# Reshaping a nanobody against a DUF4312 protein

The target is a DUF4312 family protein from Bacillota.

Target sequence: MYKELKHTLSLRGTGESKERAFNDVFSQIKPLVAKTFSNIVLQIEPQEVEVVSAIETSYTEKFLGILFPRKRIRYDIAVNITVRLRMIDMTEIQFEKRNEELSTVQRVLRMQ

Starting nanobody, numbered sequentially rather than by an antibody scheme: DVQLVESGGGLVQAGGSLGLSCAASGTNSFTLRVGWYRQAPGKQREMVATSWFGFPPKYADSAKGRFTISRDNAKNTVYLQMNSLKPEDTAVYYCNYLLSLPAGYLEDYWGQGTQVTVSS

This is the structural model for those sequences.
């Protein structure tokens, strides 16, 4: 029923500041955990972060195609994040099986 | 060089309040996690509060409801507000920063510690 486990996620993030790049990574954790596990997730707690790559890219952006060039900076990170998950394992919940039968008349009426 | 300067420690009566601060200087590195730890005489250092960037803080059971960690990223400063202090909170309090260094390295930095003494 209740279980705890550690799970490592490999995520990539990008942003115009280091803060935004890390926020981009962290915002993906909850959706990814929900997609990966069929369990009800009660809590996600970060334990460790390993930065696999961190790249600062400078480029020039031109307004109107050729005018008013601007220097822009992009940060791209790839990280492995270890989280502790506290969950309810729904596969261990036993549901009482019930069968509701409709009369022949009821089935015909619903088919129409 | 990264320097952590704790302040705000001192002597306080039981039931009182105290605010600690820890300012980091000598770095432009992004702070990924901050924390407060404490060590009473003859005991092991223990976590009091930690906060990963983008996540709610985590507290030791002994601190929940009484202590609040906060951070000001613009000033690169972390705070610990301690309320309803008890004599068993007497310890040296250490701040901790986990910094994202150039080339993607992560490194922990520790303050020198500040003494908090709670008299009965």
């Amino acid at each position: 029923m209740y279980k705890e486990l550690k799970h490592t996620l490999s995520l990539r993030g990008t942003g115009e500041s280091k803060e935004r790049a890390f926020n981009d990574v962290f915002s993906q954790i909850k959706p990814l955990v929900a997609k990966t596990f069929s369990n009800i997730v009660l809590q996600i707690e970060p334990q460790e972060v390993e930065v696999v790559s961190a790249i600062e890219t400078s480029y020039t952006e031109k307004f109107l195609g050729i005018l008013f060039p601007r220097k822009r900076i992009r940060y791209d990170i790839a990280v492995n994040i270890t989280v502790r998950l506290r969950m309810i394992d729904m596969t261990e919940i036993q549901f009482e099986k019930r069968n509701e039968e409709l009369s022949t008349v009821q089935r015909v009426l619903r088919m129409q | 060089d990264v320097q952590l300067v704790e302040s705000g420690g001192g002597l306080v009566q039981a039931g009182g309040s105290l605010g600690l601060s820890c300012a980091a200087s000598g770095t432009n590195s992004f702070t990924l996690r901050v924390g407060w730890y404490r060590q009473a005489p003859g005991k092991q250092r223990e976590m009091v509060a930690t906060s990963w960037f983008g996540f709610p803080p985590k507290y030791a059971d002994s601190a929940k409801g009484r202590f609040t960690i906060s951070r000001d990223n613009a000033k690169n400063t972390v705070y610990l507000q301690m309320n309803s202090l008890k004599p068993e909170d007497t310890a040296v309090y250490y701040c901790n920063y986990l910094l994202s260094l150039p080339a993607g390295y992560l490194e922990d930095y520790w303050g020198q510690g500040t003494q908090v003494t709670v008299s009965s």

All structures and binding effects here are computed, so however plausible they look, they are predictions and not measurements.

## 1. Ser100Phe

Q: In the binder's CDR3, Ser100 only grazes target Phe22. What does Ser100Phe do?

A: It is predicted to strengthen binding greatly, and the change is carried forward. The new ring lies against target Lys18, Phe22, Val51 and Ala54. It probably fills a largely nonpolar space between the target's helix and strand that serine is too small to cover.

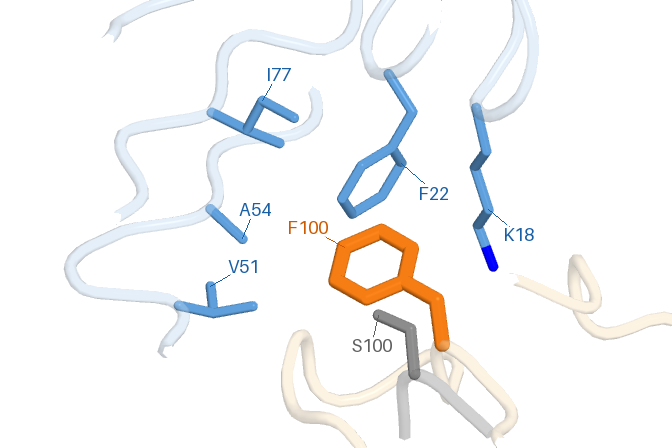
Ser100Phe with target Lys18, Phe22, Val51 and Ala54, showing the old side chain in gray, the new one in orange and the target in blue. Only one of the repeated predictions is pictured each time, with dashes for its possible hydrogen bonds; the discussion ignores those that don't recur across predictions.

## 2. Trp52Ala + Lys58Thr

Q: In CDR2, Trp52 covers target Pro46, Gln47, Glu48 and Val49 and hydrogen-bonds to the Pro46 backbone. Binder Lys58 forms a salt bridge with target Glu45, though it also sits near the like-charged target Arg84. How does Trp52Ala + Lys58Thr fare?

A: The calculation strongly disfavors it and finds no reliable binding mode. Alanine cannot supply the indole's broad surface or hydrogen bond, and threonine cannot form a salt bridge. Either loss could matter.

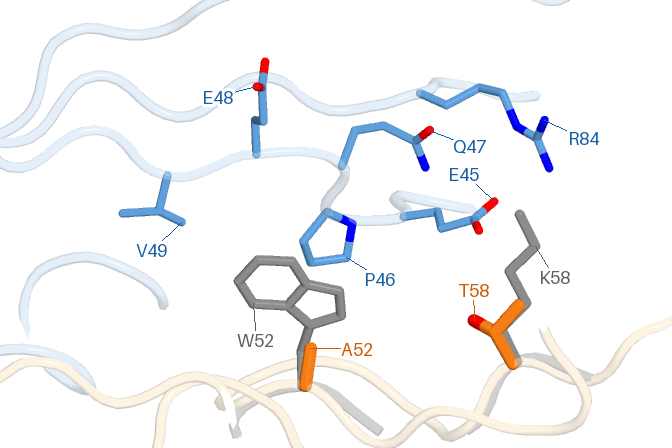
Trp52Ala + Lys58Thr overlaid on the earlier pose, beside target Glu45 through Val49 and Arg84.

## 3. Leu32Phe

Q: Leu32 in CDR1 rests on target Phe22, Phe26 and Val49. What happens with Leu32Phe?

A: The complex is predicted to be destabilized, so Leu32 stays. Phenylalanine meets the same three target residues, and the contacts alone do not explain the loss. The larger ring may fit awkwardly among its present neighbors.

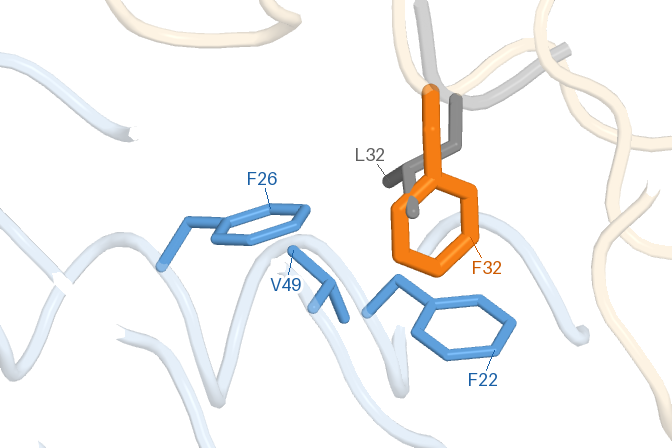
Leu32Phe with target Phe22, Phe26 and Val49.

## 4. Phe55Gln + Phe100Ile

Q: Binder Phe55, in CDR2, touches target Phe26, Ile29 and Pro46, while binder Phe100 meets target Lys18, Phe22, Val51 and Ala54. What is the effect of Phe55Gln + Phe100Ile?

A: A large predicted loss, with no dependable placement on the target. Glutamine brings a polar amide to a greasy patch, and isoleucine lacks the ring's reach. Both are plausible causes, and this mutant cannot separate them.

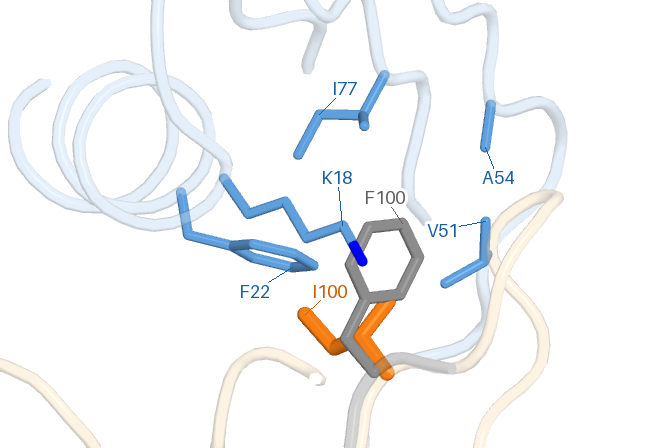
Phe100Ile overlaid on the earlier pose, near target Lys18, Phe22, Val51 and Ala54.

## 5. Phe55Trp + Leu106Ile

Q: Phe55Trp + Leu106Ile alters the binder's contact with target Phe26, Ile29 and Pro46, along with a CDR3 leucine lying on target Val49 and Val51. How does it compare with the best design so far?

A: Binding is predicted to weaken sharply, and the model cannot settle on a complex. Both changes preserve hydrophobicity, so shape is the likelier problem: tryptophan is bulkier than phenylalanine, and isoleucine branches closer to the backbone than leucine.

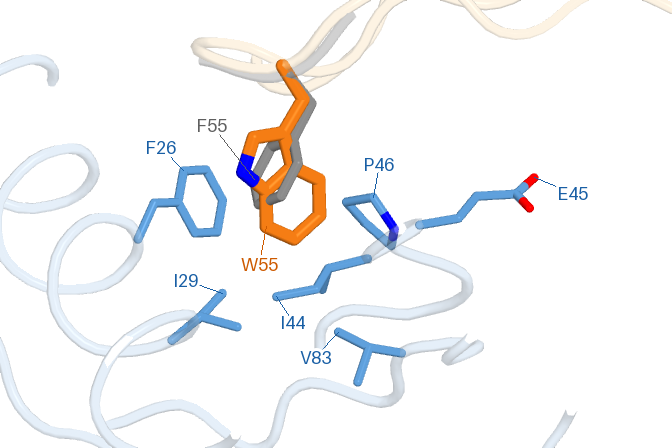
Phe55Trp overlaid on the earlier pose, near target Phe26, Ile29, Ile44 and Pro46.

## 6. Leu32Ala + Gly104Leu

Q: Binder Leu32 contacts target Phe22, Phe26 and Val49, and Gly104 in CDR3 brushes target Val51 and Ala54. What comes of Leu32Ala + Gly104Leu?

A: This mutant is heavily disfavored by the calculation, which leaves its position uncertain. Alanine probably opens a gap over the target's hydrophobic patch. Leucine at 104 could also disturb the loop, but its share is unknown.

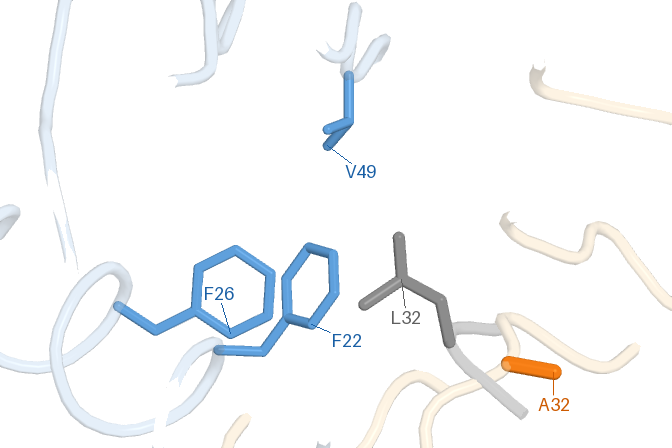
Leu32Ala overlaid on the earlier pose, facing target Phe22, Phe26 and Val49.

## 7. Trp52Met + Pro102Gln

Q: Binder Trp52 spans target Pro46 through Val49, and Pro102 in CDR3 makes glancing contact with target Lys18. How about Trp52Met + Pro102Gln?

A: It is predicted to destabilize the complex severely, and no credible arrangement emerges. Methionine offers neither a flat ring nor the hydrogen bond to target Pro46, and losing proline may loosen CDR3. Both mutants lacking Trp52 fare badly, although each carries a second change.

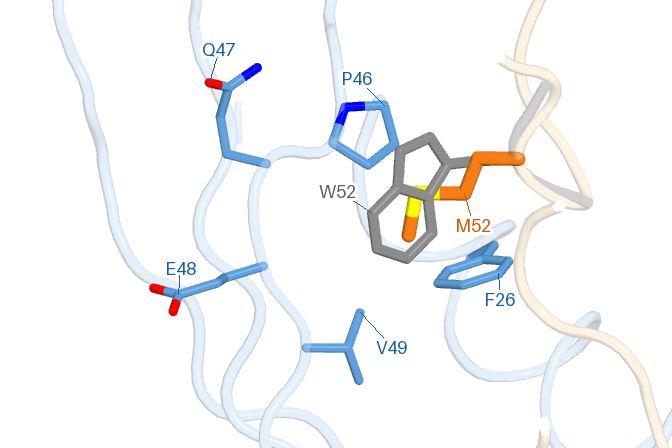
Trp52Met overlaid on the earlier pose, with target Phe26 and Pro46 through Val49.

## 8. Leu32Phe + Leu106Val

Q: Binder Leu32 and Leu106 both touch target Val49. The first also meets target Phe22 and Phe26, and the second target Val51. What does Leu32Phe + Leu106Val do?

A: The calculation favors the pair, and it becomes the best design so far. Phe32 keeps the leucine's partners and adds target Val51, while Val106 touches only that residue. Elsewhere, binder Phe53 loses contact with target Glu19, and binder Phe100 with target Lys18.

Leu32Phe alone was a predicted loss, so shortening residue 106 makes the difference in that setting. The smaller valine may leave room for the ring.

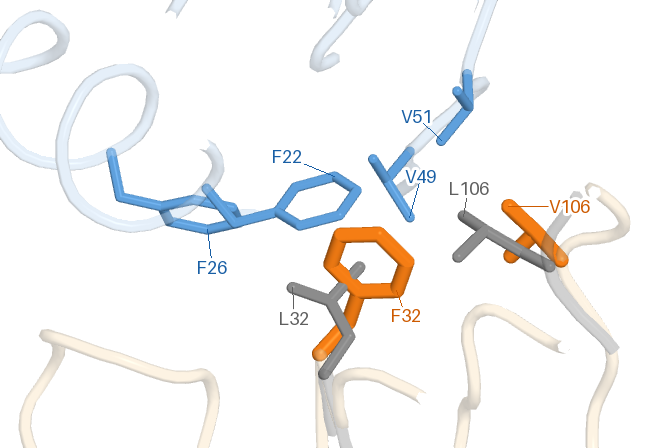
Leu32Phe + Leu106Val with target Phe22, Phe26, Val49 and Val51.

## 9. Gly104Glu + Tyr105Arg

Q: In the best design so far, neither Gly104 nor Tyr105 of CDR3 has a lasting contact with the target. What follows from Gly104Glu + Tyr105Arg?

A: A predicted gain, and both changes are kept. Glu104 lies along target Val51, Ser53 and Ala54 and hydrogen-bonds to the Ala54 backbone, while Arg105 makes no consistent contact. The new hold on the strand is the likelier explanation, though an indirect effect of the arginine cannot be excluded.

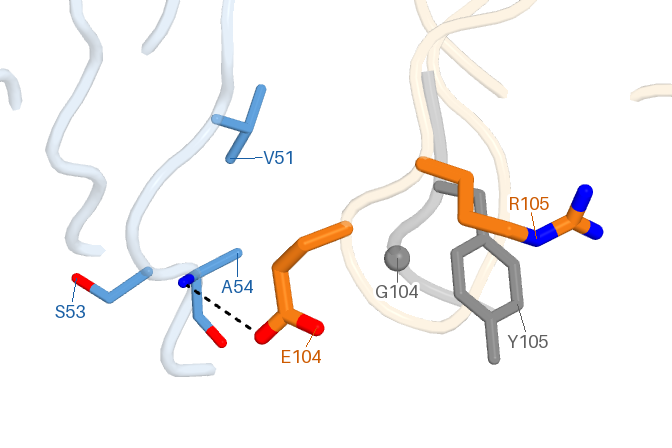
Gly104Glu + Tyr105Arg beside target Val51, Ser53 and Ala54.

## 10. Phe30Ile + Val106Asp

Q: Phe30 in CDR1 leans on Glu19 and Phe22 of the target helix, and binder Val106 touches target Val51. What is predicted for Phe30Ile + Val106Asp?

A: Much weaker binding is predicted, without a trustworthy model of the complex. Isoleucine may cover less of the helix than the ring does. Aspartate would put a charge against a nonpolar side chain, probably at the cost of shedding water.

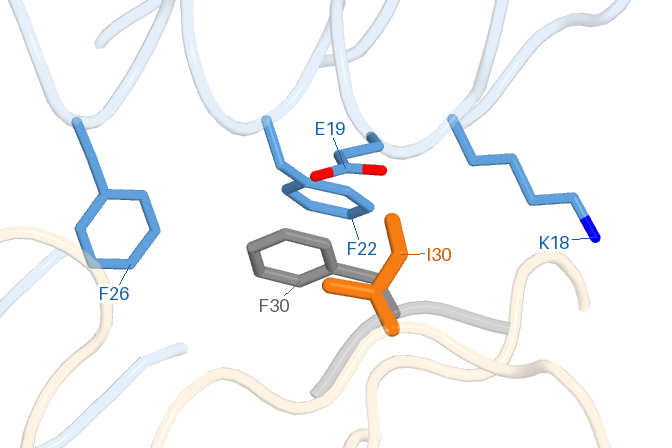
Phe30Ile overlaid on the earlier pose, near target Lys18, Glu19, Phe22 and Phe26.

## 11. Phe55Ile + Glu104Gln

Q: Binder Phe55 now reaches target Ile29, Lys30, Ile44 and Pro46. Binder Glu104 contacts target Val51, Ser53 and Ala54, with a hydrogen bond to the last. How does Phe55Ile + Glu104Gln do?

A: The calculation disfavors it by a wide margin. Ile55 retains only target Pro46. Gln104 still touches target Ser53 and Ala54 but loses the hydrogen bond, and both it and binder Val106 lose target Val51. Contact thins at both sites, so both changes may contribute.

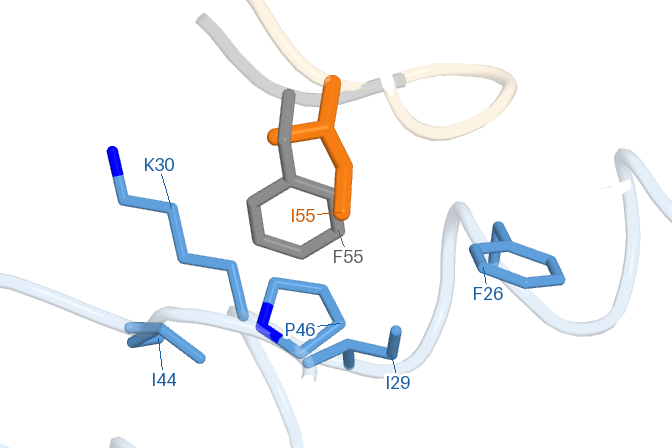
Phe55Ile with target Ile29, Lys30, Ile44 and Pro46.

## 12. Phe100Gln + Glu104Asp

Q: Binder Phe100 sits on target Phe22 and Val51, next to the strand segment from Val51 to Ala54 that binder Glu104 holds. What happens with Phe100Gln + Glu104Asp?

A: The pair is predicted to weaken binding. Gln100 keeps only target Phe22, although binder Phe32 picks up target Val51. Asp104 preserves the backbone hydrogen bond and touches target Val51 and Ser53, but no longer nestles against Ala54. Reduced nonpolar coverage is a reasonable explanation.

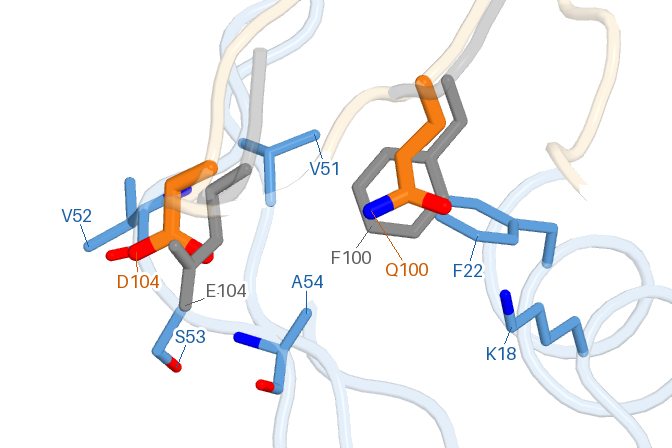
Phe100Gln + Glu104Asp with target Phe22, Val51, Ser53 and Ala54.

## 13. Phe53Trp + Phe55Glu

Q: In CDR2, Phe53 lies against target Asn23 and Phe26, and Phe55 against target Ile29, Lys30, Ile44 and Pro46. What does Phe53Trp + Phe55Glu bring?

A: A steep predicted loss, and the binder's placement becomes unclear. Glutamate seems ill suited to a mostly hydrophobic patch, even with target Lys30 nearby. Tryptophan might also crowd the helix, but it is not tested alone.

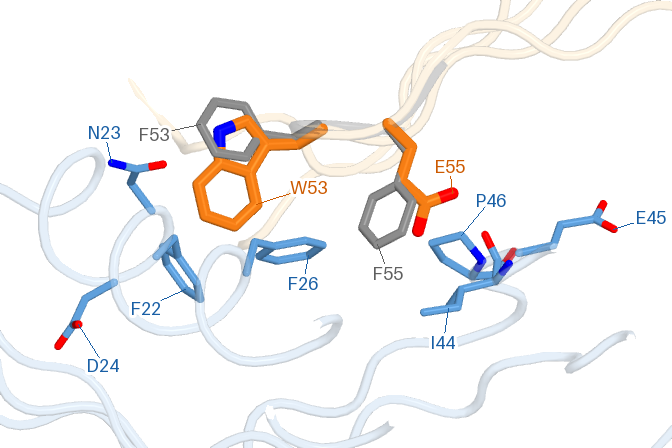
Phe53Trp + Phe55Glu overlaid on the earlier pose, near target Asn23, Phe26, Ile44 and Pro46.

## 14. Lys58Thr + Val106Lys

Q: Binder Lys58 pairs with target Glu45 near target Arg84, and binder Val106 rests on target Val51. How does Lys58Thr + Val106Lys compare?

A: The calculation disfavors it. Thr58 still touches target Glu45, but without a salt bridge. Lys106 leaves target Val51 for Val49, hydrogen-bonding to its backbone and forming a salt bridge with target Glu48. These exposed polar contacts apparently do not repay what the two changes give up.

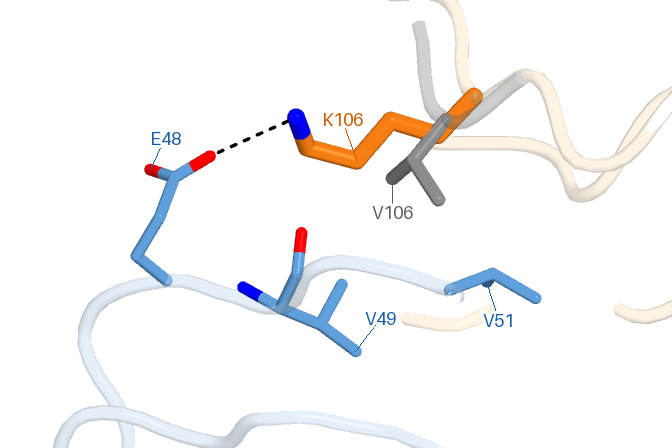
Val106Lys with target Glu48, Val49 and Val51.

## 15. Phe32Leu + Val106Leu

Q: Binder Phe32 contacts target Phe22, Phe26 and Val49, and binder Val106 contacts target Val51. What if Phe32Leu + Val106Leu restores both starting residues?

A: The complex is predicted to be much less stable. Leu32 meets the same target residues, and Leu106 adds target Val49. Binder Phe30 gains target Lys18, and binder Phe53 gains target Glu19 and Phe22. However, binder Phe55 loses target Ile44, and binder Glu104 loses target Val51. The binder may sit slightly differently, and extra contacts need not mean a better fit.

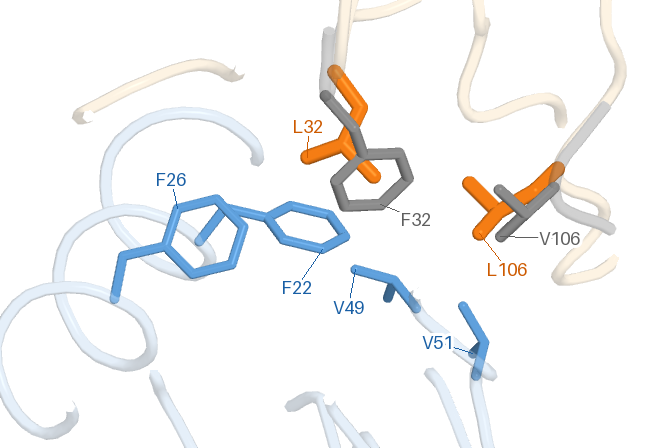
Phe32Leu + Val106Leu with target Phe22, Phe26, Val49 and Val51.

## 16. Phe30Tyr + Val106Asp

Q: Binder Phe30 touches target Glu19 and Phe22, and binder Val106 touches target Val51. What is the result of Phe30Tyr + Val106Asp?

A: Predicted binding weakens greatly, and no convincing complex forms in the model. Tyrosine preserves the ring, which casts suspicion on the aspartate shared with mutant 10. Its charge may suit neither target Val51 nor the nearby target Glu48, though tyrosine's hydroxyl could also be at fault.

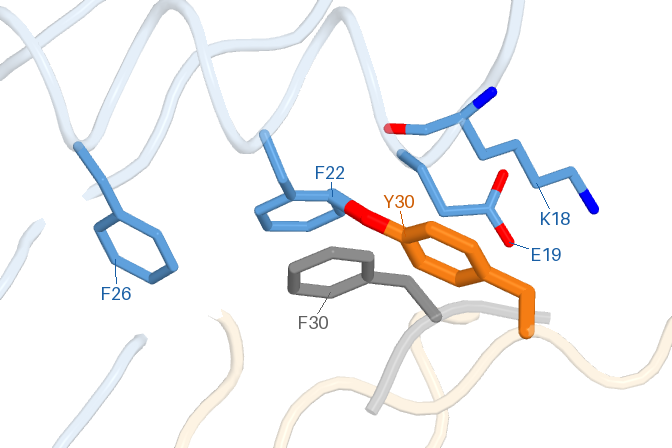
Phe30Tyr with target Lys18, Glu19, Phe22 and Phe26.

## 17. Phe100Met + Val106Leu

Q: Binder Phe100 and Val106 both meet target Val51, and the ring also meets target Phe22. How does Phe100Met + Val106Leu fare?

A: The calculation comes out strongly against it. Met100 keeps both partners and Leu106 adds target Val49, while binder Glu104 loses its close fit against target Ala54. The contacts explain little of so large a loss. The mutant does recreate the Phe32 and Leu106 pairing of mutant 3, so crowding is possible.

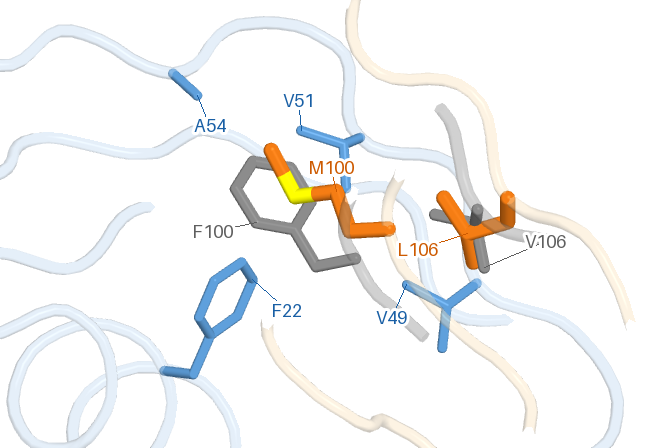
Phe100Met + Val106Leu with target Phe22, Val49, Val51 and Ala54.

## 18. Asn28Trp

Q: Asn28 in CDR1 has no persistent contact with the target. What does Asn28Trp do?

A: It produces a large predicted loss and leaves the binding mode unresolved. Direct contacts offer no explanation. Asparagine may help shape the loop that presents binder Phe30 and Phe32.

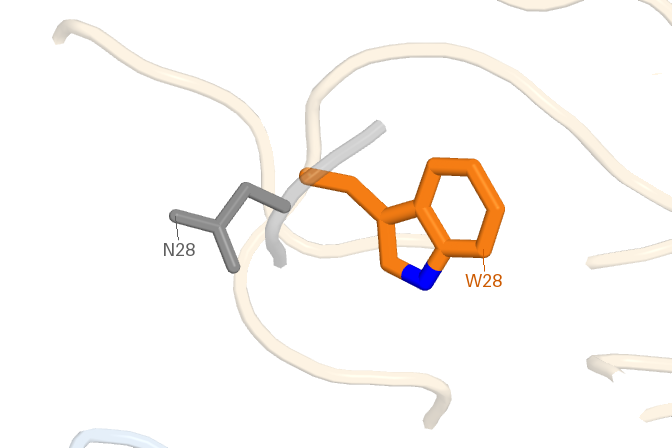
Asn28Trp overlaid on the earlier pose, with no target residue near enough to draw.

## 19. Phe30Leu

Q: Binder Phe30 lies against target Glu19 and Phe22. What is the effect of Phe30Leu?

A: It is predicted to weaken binding substantially. Leu30 keeps target Phe22 but loses Glu19. Binder Phe53 gains both of those residues and binder Phe32 gains target Val51, evidently without compensating. As a lone change, this suggests that the ring's size and flat shape matter here.

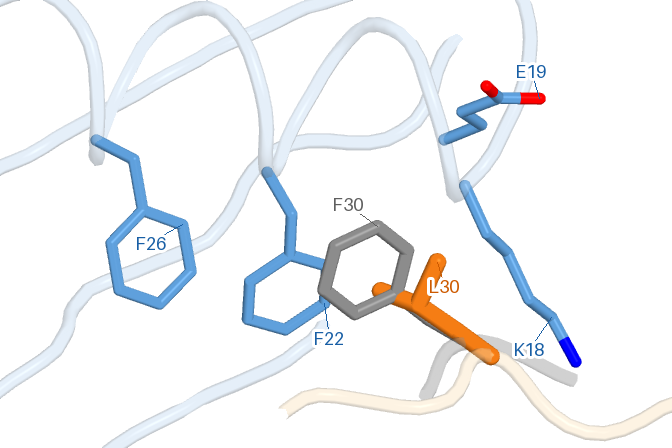
Phe30Leu with target Lys18, Glu19, Phe22 and Phe26.

## What this target wants from a binder

The best design overall is mutant 9, carrying Leu32Phe + Ser100Phe + Gly104Glu + Tyr105Arg + Leu106Val. It is a large predicted gain over the start, and its interface is modelled with confidence.

Final sequence: DVQLVESGGGLVQAGGSLGLSCAASGTNSFTFRVGWYRQAPGKQREMVATSWFGFPPKYADSAKGRFTISRDNAKNTVYLQMNSLKPEDTAVYYCNYLLFLPAERVEDYWGQGTQVTVSS

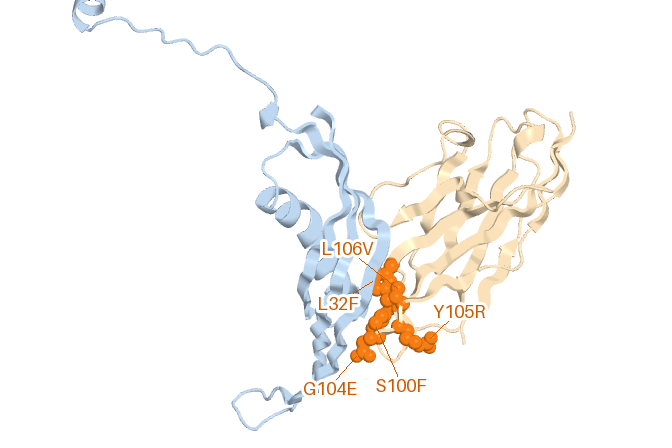
The final complex, with the target in pale blue, the binder in pale orange and the side chains that differ from the start as orange spheres.

The predictions favor aromatic coverage of the target's helix and neighboring strands. Binder Phe30, Phe32 and Phe100 surround target Phe22, binder Phe53 covers target Asn23 and Phe26, and binder Phe55 spans target Ile29, Lys30, Ile44 and Pro46. Single changes support phenylalanine at 30 and 100. At 32 it is favored together with a small valine at 106, which touches target Val51.

Along the strand, the favored design has three polar anchors: binder Trp52 to the backbone of target Pro46, binder Glu104 to the backbone of target Ala54, and binder Lys58 to the side chain of target Glu45. The evidence for these, as for Phe53 and Phe55, comes from paired changes and is less direct.

The predictions argue against replacing the interface rings with smaller or polar side chains, enlarging binder position 53 or 55 to tryptophan, and putting a charge at 106 or leucine there alongside Phe32. They also disfavor tryptophan at binder position 28, even though the asparagine there makes no lasting contact with the target.